Editing an antibody against a ubiquitin-like domain

The starting design is an antibody Fv that sits across a strand and a helix of its target, a ubiquitin-like domain-containing protein from Candidatus Kentron sp. TC. Every structure and outcome here is computed, and none is measured.

Target: MANEEIKVTLVVPPNDQHIEIELDNSFRPGEIINNLIQEDILPSIQEGYRLAIKGGNELMDRPISEQGVIVGSVLRVLPNTDAGAGLWLIFELFV

Starting design: VH: EVQLVESGGGLVQPGGSLRLSCAASGFTFSSFVMHWVRQAPGKGLEWVASIDPEDGDTYYADSVKGRFTISADTSKNTAYLQMNSLRAEDTAVYYCARANIRIKGRYGRIFGYWGQGTLVTVSS VL: DIQMTQSPSSLSASVGDRVTITCRASQSISNKLAWYQQKPGKAPKLLIYSASTLQSGVPSRFSGSRSGTDFTLTISSLQPEDFATYYCQQGYSSSLTFGQGTKVEIK

In silico complex, binder last:
Amino acid sequence: MANEEIKVTLVVPPNDQHIEIELDNSFRPGEIINNLIQEDILPSIQEGYRLAIKGGNELMDRPISEQGVIVGSVLRVLPNTDAGAGLWLIFELFV
Amino acid sequence: EVQLVESGGGLVQPGGSLRLSCAASGFTFSSFVMHWVRQAPGKGLEWVASIDPEDGDTYYADSVKGRFTISADTSKNTAYLQMNSLRAEDTAVYYCARANIRIKGRYGRIFGYWGQGTLVTVSS
Amino acid sequence: DIQMTQSPSSLSASVGDRVTITCRASQSISNKLAWYQQKPGKAPKLLIYSASTLQSGVPSRFSGSRSGTDFTLTISSLQPEDFATYYCQQGYSSSLTFGQGTKVEIK
Repeated sequence: MANEEIKVTLVVPPNDQHIEIELDNSFRPGEIINNLIQEDILPSIQEGYRLAIKGGNELMDRPISEQGVIVGSVLRVLPNTDAGAGLWLIFELFV
Repeated sequence: EVQLVESGGGLVQPGGSLRLSCAASGFTFSSFVMHWVRQAPGKGLEWVASIDPEDGDTYYADSVKGRFTISADTSKNTAYLQMNSLRAEDTAVYYCARANIRIKGRYGRIFGYWGQGTLVTVSS
Repeated sequence: DIQMTQSPSSLSASVGDRVTITCRASQSISNKLAWYQQKPGKAPKLLIYSASTLQSGVPSRFSGSRSGTDFTLTISSLQPEDFATYYCQQGYSSSLTFGQGTKVEIK
């Protein structure tokens, strides 16, 4: 599949804020997360984050275009542990 | 595929004017902040100007304020750099650049995409 | 403006050498530092952002690190295609600035 720019929506913790992004469809989930941290959308946390298609599968470390992500897809950003409550507390303590 | 193509460079006398164009394709032009970065021969990179085409906000380096004007035409997917009162120190290759990713509400200050550059020579 | 000071201005190295380039910011910029590679007659290419994160497609021999306001680009084993000029750039303020560059030449 040829590289192309696509628009997708991210659902971002802790408040499930919806953020529209546009990016090359060859980006991997980790690269997307790193750009969100670069732009201060997400704090850097030790556990890190993962992406999942909303209502679908978790994305693996491969280009998003290879995993069913297309224009208009909605992806959920999730902390990597069941300590999602812990991430919420971290936001509360440092905001 | 993202493409940025600069044009409009050339030879101009001191005090003259020149307009550079950056034709963009492969992405939603109105969504991205566009940047101009220049490089004098044998020298390093210098940021020049930026524009957000969505709201028209502009930013300039001190070295060009009052002389250069950045603009965008979203109907043509093109950013422009109008350069007036040109000086010898403005001699450079001028690049346009775009951020790695568009995130709504963020300007993108790391440049994953660059054009090929266009040469401006300011000489008597 | 935030001053970005690179060192050295140039260096000579052989294929296989470990190369280290340093960039110092005049104030805290968090981890908002990028590294670019530029070959003669070409546009710059983004290598690293957020101080240590590799851009897609960049070989793993490139790495970046941060200690306070000091940032380092390392090439663990220099390859023939790595002879180029390298620039750091802060993305912390809206008035963007680059280091003056480091030219890496063949010994």

H: and L: mark the binder's heavy and light chains, each numbered sequentially, and target residues have no prefix. CDR-H3 pairs backbone to backbone with strand residues E20 and E22 and packs against helix residues N35 to E39. CDR-H1 meets E5, K7 and E22, while the light chain follows the helix from E31 to D40 just beyond it. Each variant is made from, and compared with, the best design so far, called the baseline.

What does H:R106M/L:Q55P do in CDR-H3 and CDR-L2? Predicted affinity falls. The arginine hydrogen bonds to the E39 backbone and packs against E39 and I41, whereas methionine keeps only the E39 packing. L:55 just grazes E31 either way. Losing a positive donor beside an acidic patch is a plausible cost, though the proline may contribute.

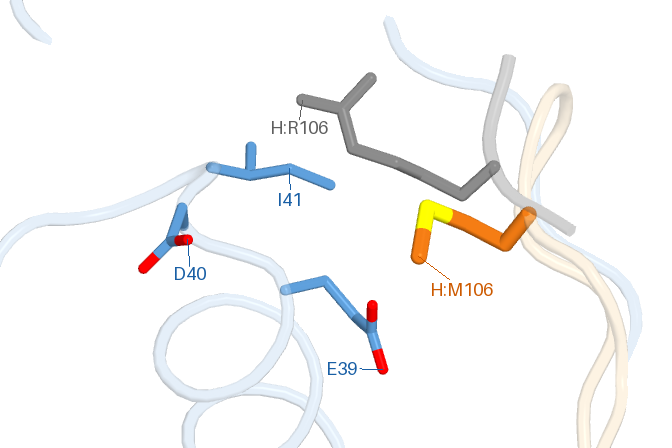
H:R106M near E39, D40 and I41, with the old side chain gray, the new one orange and target residues blue. Each close-up shows one of several predicted models, with close polar atoms joined by dashes; the text counts only contacts that most of the models share.

How does H:Y113N, at the end of CDR-H3, fare? It is predicted to destabilize the complex greatly. Tyrosine only brushes E5 and D24, and asparagine makes no lasting contact. Elsewhere, H:I101 leaves I21 and L:S56 loses a hydrogen bond to E31, so the ring may help position the binder's loops.

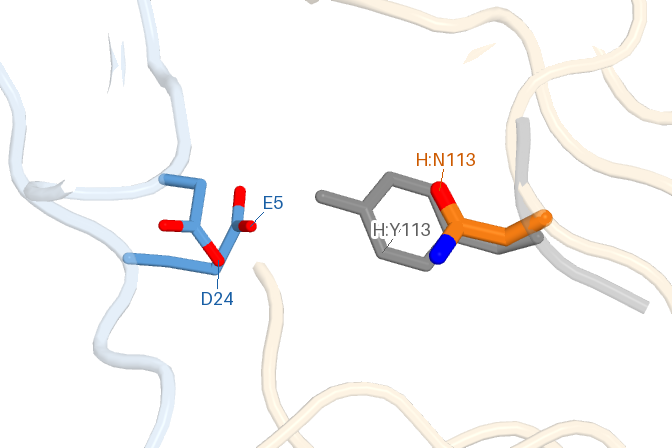
H:Y113N with target residues E5 and D24.

What follows from H:G108P, within CDR-H3? Predicted affinity rises. Glycine hardly reaches E39, but the proline ring packs against it. Nearby packing shifts too, with H:I101 trading I21 for F27 and H:I103 gaining N35. Proline restricts the backbone and may hold this long loop in a useful shape. The edit joins the baseline.

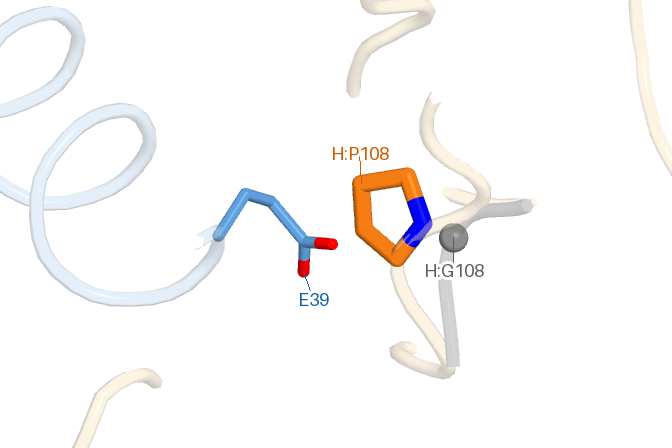
H:G108P with target residue E39.

What about H:K104N/L:S50E, in CDR-H3 and CDR-L2? The pair is predicted to impair binding severely. Asparagine keeps the lysine's backbone pairing and packing with E20, while glutamate rests against Q38 without the serine's hydrogen bond. Both edits make the binder more negative against an acidic surface, which may explain the size of the loss.

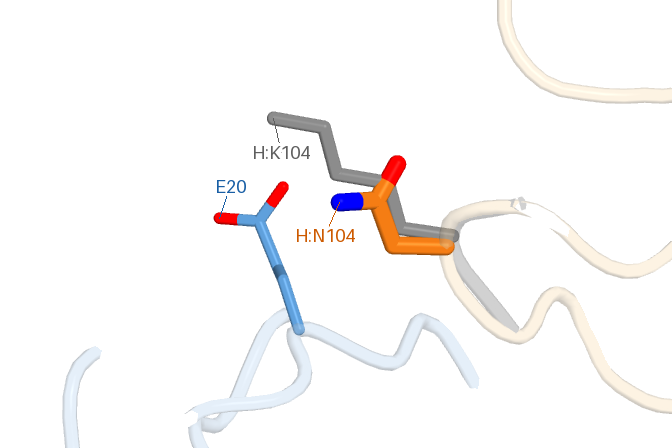
H:K104N with target residue E20.

How does L:L54F in CDR-L2 compare? Predicted affinity stays about level, and the baseline is unchanged. Both side chains only skim E31, so the aromatic ring adds no real contact.

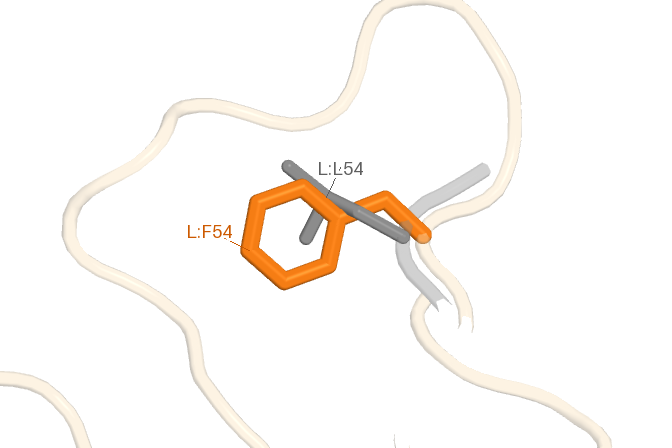
L:L54F, with no target residue close enough to draw.

What happens with L:S56L, further along that loop? Predicted binding hardly changes, so serine stays. Hydrogen bonds to S26 and E31 give way to leucine packing against R28, apparently an even trade.

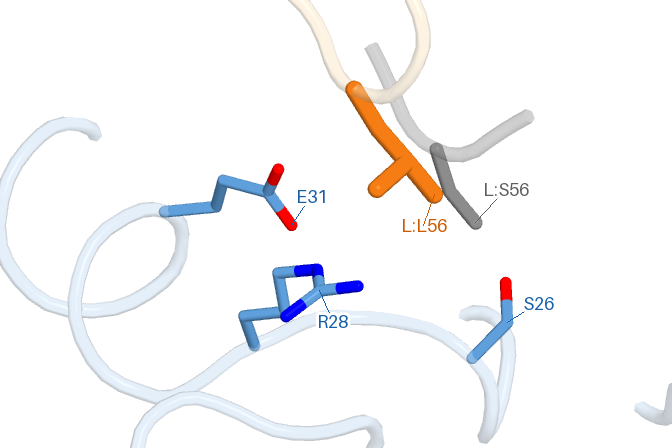
L:S56L with target residues S26, R28 and E31.

Where does H:R102S/H:I103L, in CDR-H3, leave the design? It is predicted to destabilize the complex. Serine preserves the backbone pairing with E22 but loses the arginine's packing there. Leucine keeps I21 and E39 and swaps N35 for L36 and I41, while H:K104 stops packing on E20. A looser fit along the acidic strand could be responsible, but neither edit is tested alone.

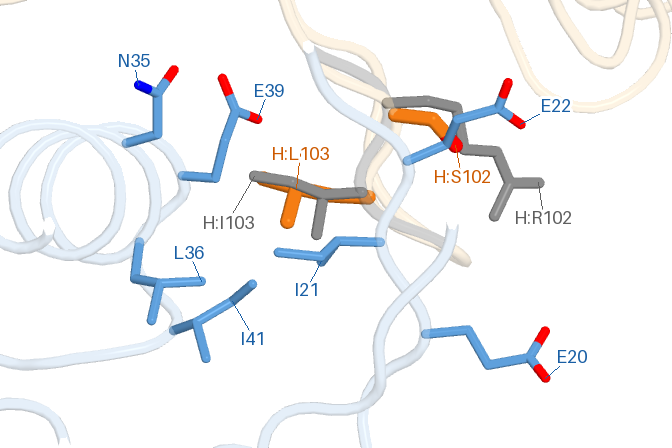
H:R102S/H:I103L with target residues E20, I21, E22, N35, L36, E39 and I41.

What is the effect of H:T28A in CDR-H1? Predicted affinity is much the same, and the edit is not kept. Alanine gives up threonine's packing on K7 and its side-chain hydrogen bond to E22, but retains the backbone bond to E22. The hydroxyl seems dispensable.

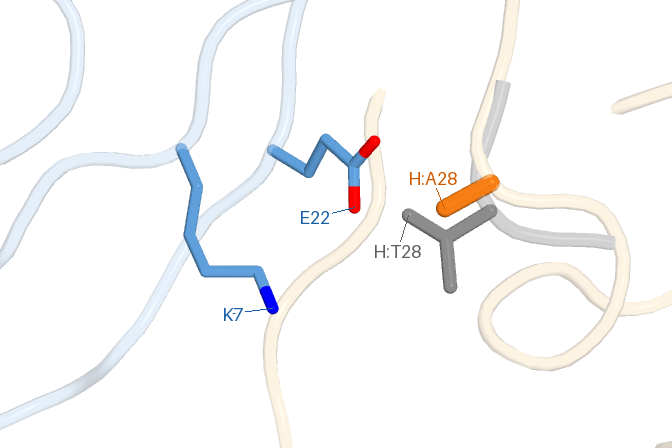
H:T28A with target residues K7 and E22.

How does H:E54D/H:Y107I, in CDR-H2 and CDR-H3, turn out? Predicted affinity falls. Neither acid at H:54 holds a target contact, and H:107 is only marginally near E39 in both forms. However, H:R106 and H:P108 stop packing against E39, suggesting an indirect disturbance of the loop.

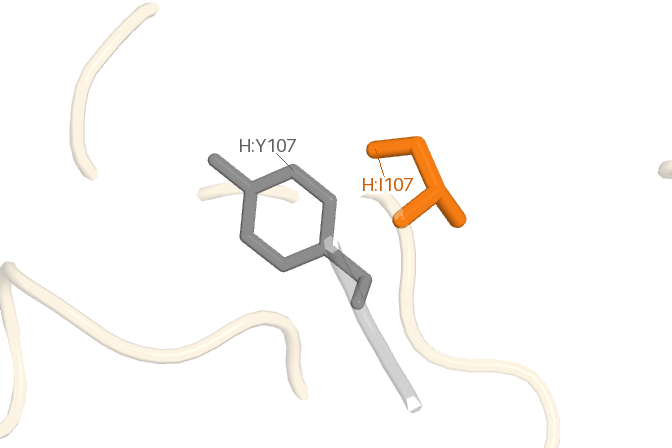
H:Y107I, with no target residue close enough to draw.

What comes of H:T28L/H:P108D, in CDR-H1 and CDR-H3? Predicted affinity falls sharply. The baseline residues meet K7, E22 and E39, but the variant has no reliable modelled pose in which to read new contacts. Replacing proline with a negative charge beside E39 is a reasonable suspect, although leucine cannot be cleared.

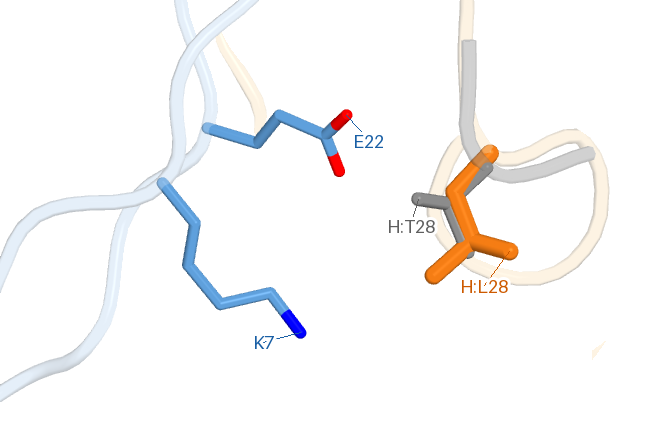
H:T28L with target residues K7 and E22.

How does H:N100K in CDR-H3 perform? It leaves predicted stability about where it was, and asparagine remains. Both residues pack against the target's F27, and the added charge finds no salt bridge.

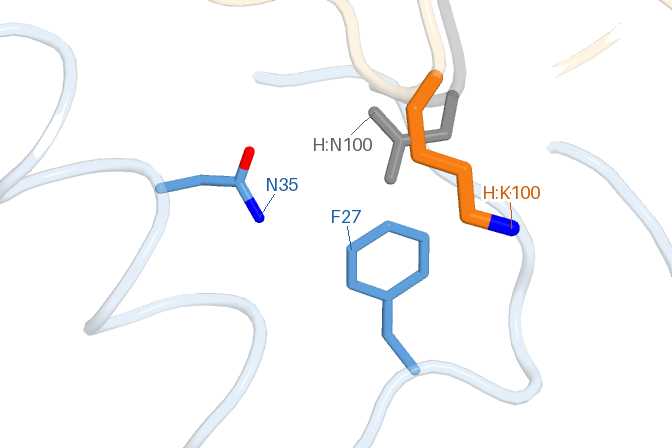
H:N100K with target residues F27 and N35.

What does H:I110T, later in the same loop, bring? It is predicted to improve binding and enters the baseline. Isoleucine lightly touches N35 and Q38, and threonine only Q38, but L:S50 regains a backbone hydrogen bond to Q38. A smaller, polar side chain may let the light chain settle against this polar part of the helix.

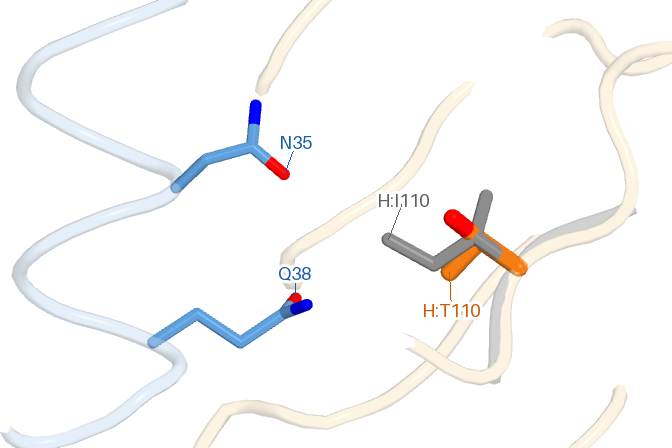
H:I110T with target residues N35 and Q38.

What happens when CDR-H1 takes H:T28G? The edit is predicted to destabilize the complex. Threonine's side-chain contacts with K7 and E22 vanish, leaving the backbone bond to E22. Since alanine is tolerated with that same bond alone, glycine's extra flexibility is the likelier cause.

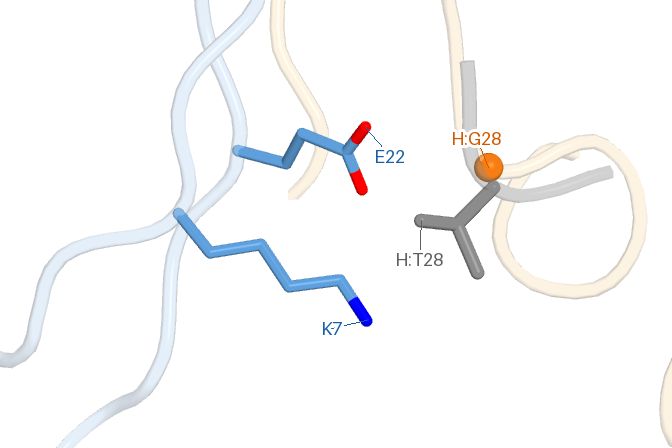
H:T28G with target residues K7 and E22.

And H:T28W at the same position? Predicted affinity barely moves, so threonine is retained. Tryptophan spreads over E5, I6, K7 and E22 but gives up threonine's hydrogen bonds, and H:Y113 loses its bond to E5. The broader packing appears to offset these losses.

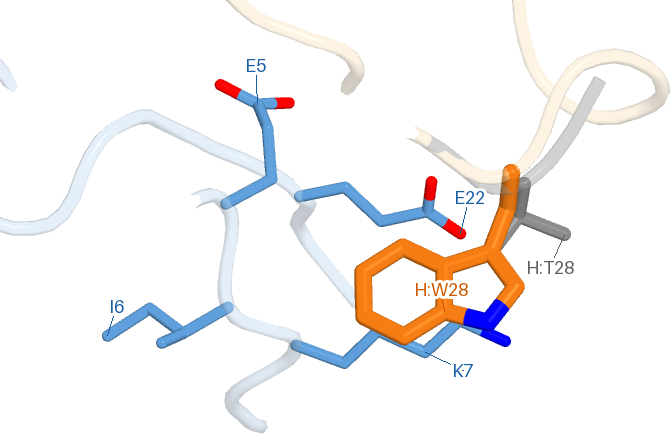
H:T28W with target residues E5, I6, K7 and E22.

What results from H:E54R in CDR-H2? It is predicted to impair binding. Neither residue makes a steady target contact, and L:S50 loses its backbone bond to Q38. The contacts do not explain how this edit acts, but extra positive charge evidently is no general remedy.

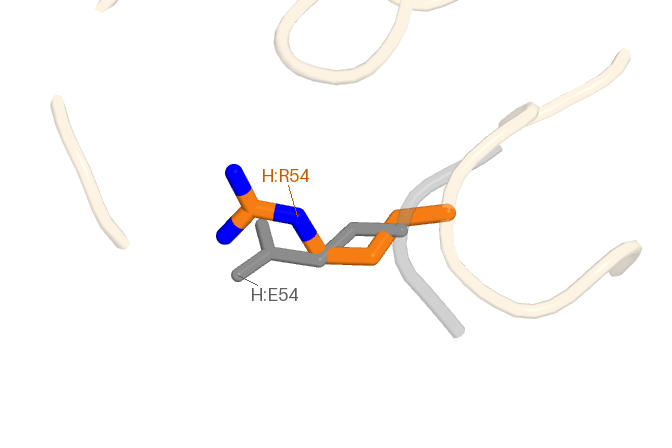
H:E54R, with no target residue close enough to draw.

How does H:F111L/L:K32R, in CDR-H3 and CDR-L1, compare? It is predicted to stabilize the complex and becomes the baseline. H:111 has no lasting target contact before or after. Arginine keeps lysine's packing and hydrogen bond at Q38 and adds salt bridges to E39 and D40. Its broad charged group seems well suited to the adjacent acids, though leucine may also help from within the binder.

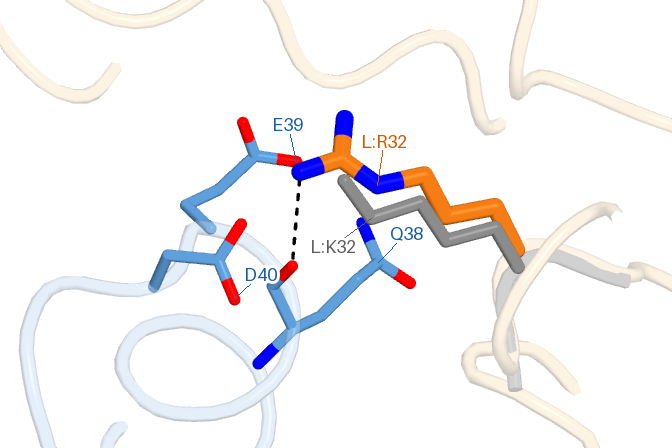
L:K32R with target residues Q38, E39 and D40.

What does H:I101M/L:Y49R do, in CDR-H3 and the light framework? Predicted affinity drops steeply. In the baseline, isoleucine packs among L23, F27 and N35, and tyrosine hydrogen bonds to E31. The variant cannot be placed with confidence, so its contacts are unknown. Either longer, more flexible side chain could upset the fit.

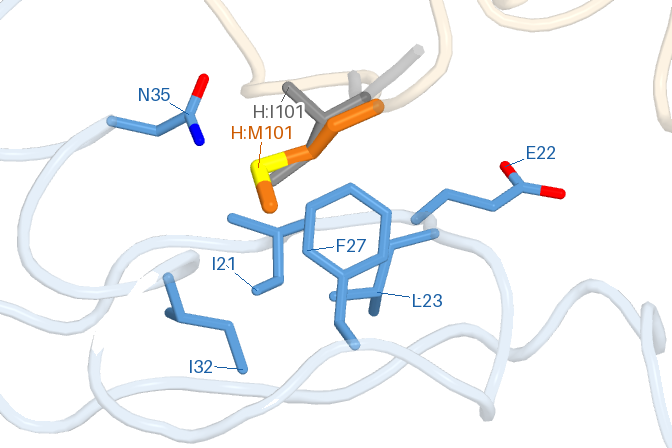
H:I101M with target residues I21, E22, L23, F27, I32 and N35.

The best design carries H:G108P/H:I110T/H:F111L/L:K32R. It has a confidently modelled interface and is predicted to bind far better than the starting design.

Final design: VH: EVQLVESGGGLVQPGGSLRLSCAASGFTFSSFVMHWVRQAPGKGLEWVASIDPEDGDTYYADSVKGRFTISADTSKNTAYLQMNSLRAEDTAVYYCARANIRIKGRYPRTLGYWGQGTLVTVSS VL: DIQMTQSPSSLSASVGDRVTITCRASQSISNRLAWYQQKPGKAPKLLIYSASTLQSGVPSRFSGSRSGTDFTLTISSLQPEDFATYYCQQGYSSSLTFGQGTKVEIK

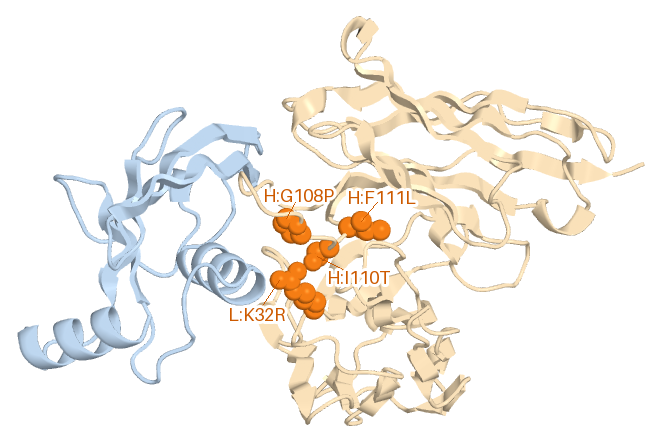
The final complex, with the target pale blue, the binder pale orange and side chains that differ from the start as orange spheres.

Against this target, the predictions favor a CDR-H3 that pairs with the backbone of E20 and E22, with hydrophobic H:I101 and H:I103 covering I21, L23, F27 and N35. They favor positive side chains that reach particular acids: H:R98 at E5, H:R102 and H:K104 along the strand, H:R106 at E39, and L:R32 at E39 and D40. Proline suits H:108, small polar residues suit H:110 and L:50 near Q38, and the tyrosines at H:113 and L:49 supply hydrogen bonds to E5 and E31. H:28, H:100, L:54 and L:56 tolerate some change.

The predictions argue against glycine at H:28, asparagine at H:113 and arginine at H:54. Less certainly, because the evidence comes from paired edits, they discourage removing the interface's positive charges, placing acids near Q38 and E39, or replacing H:I101 and L:Y49 together.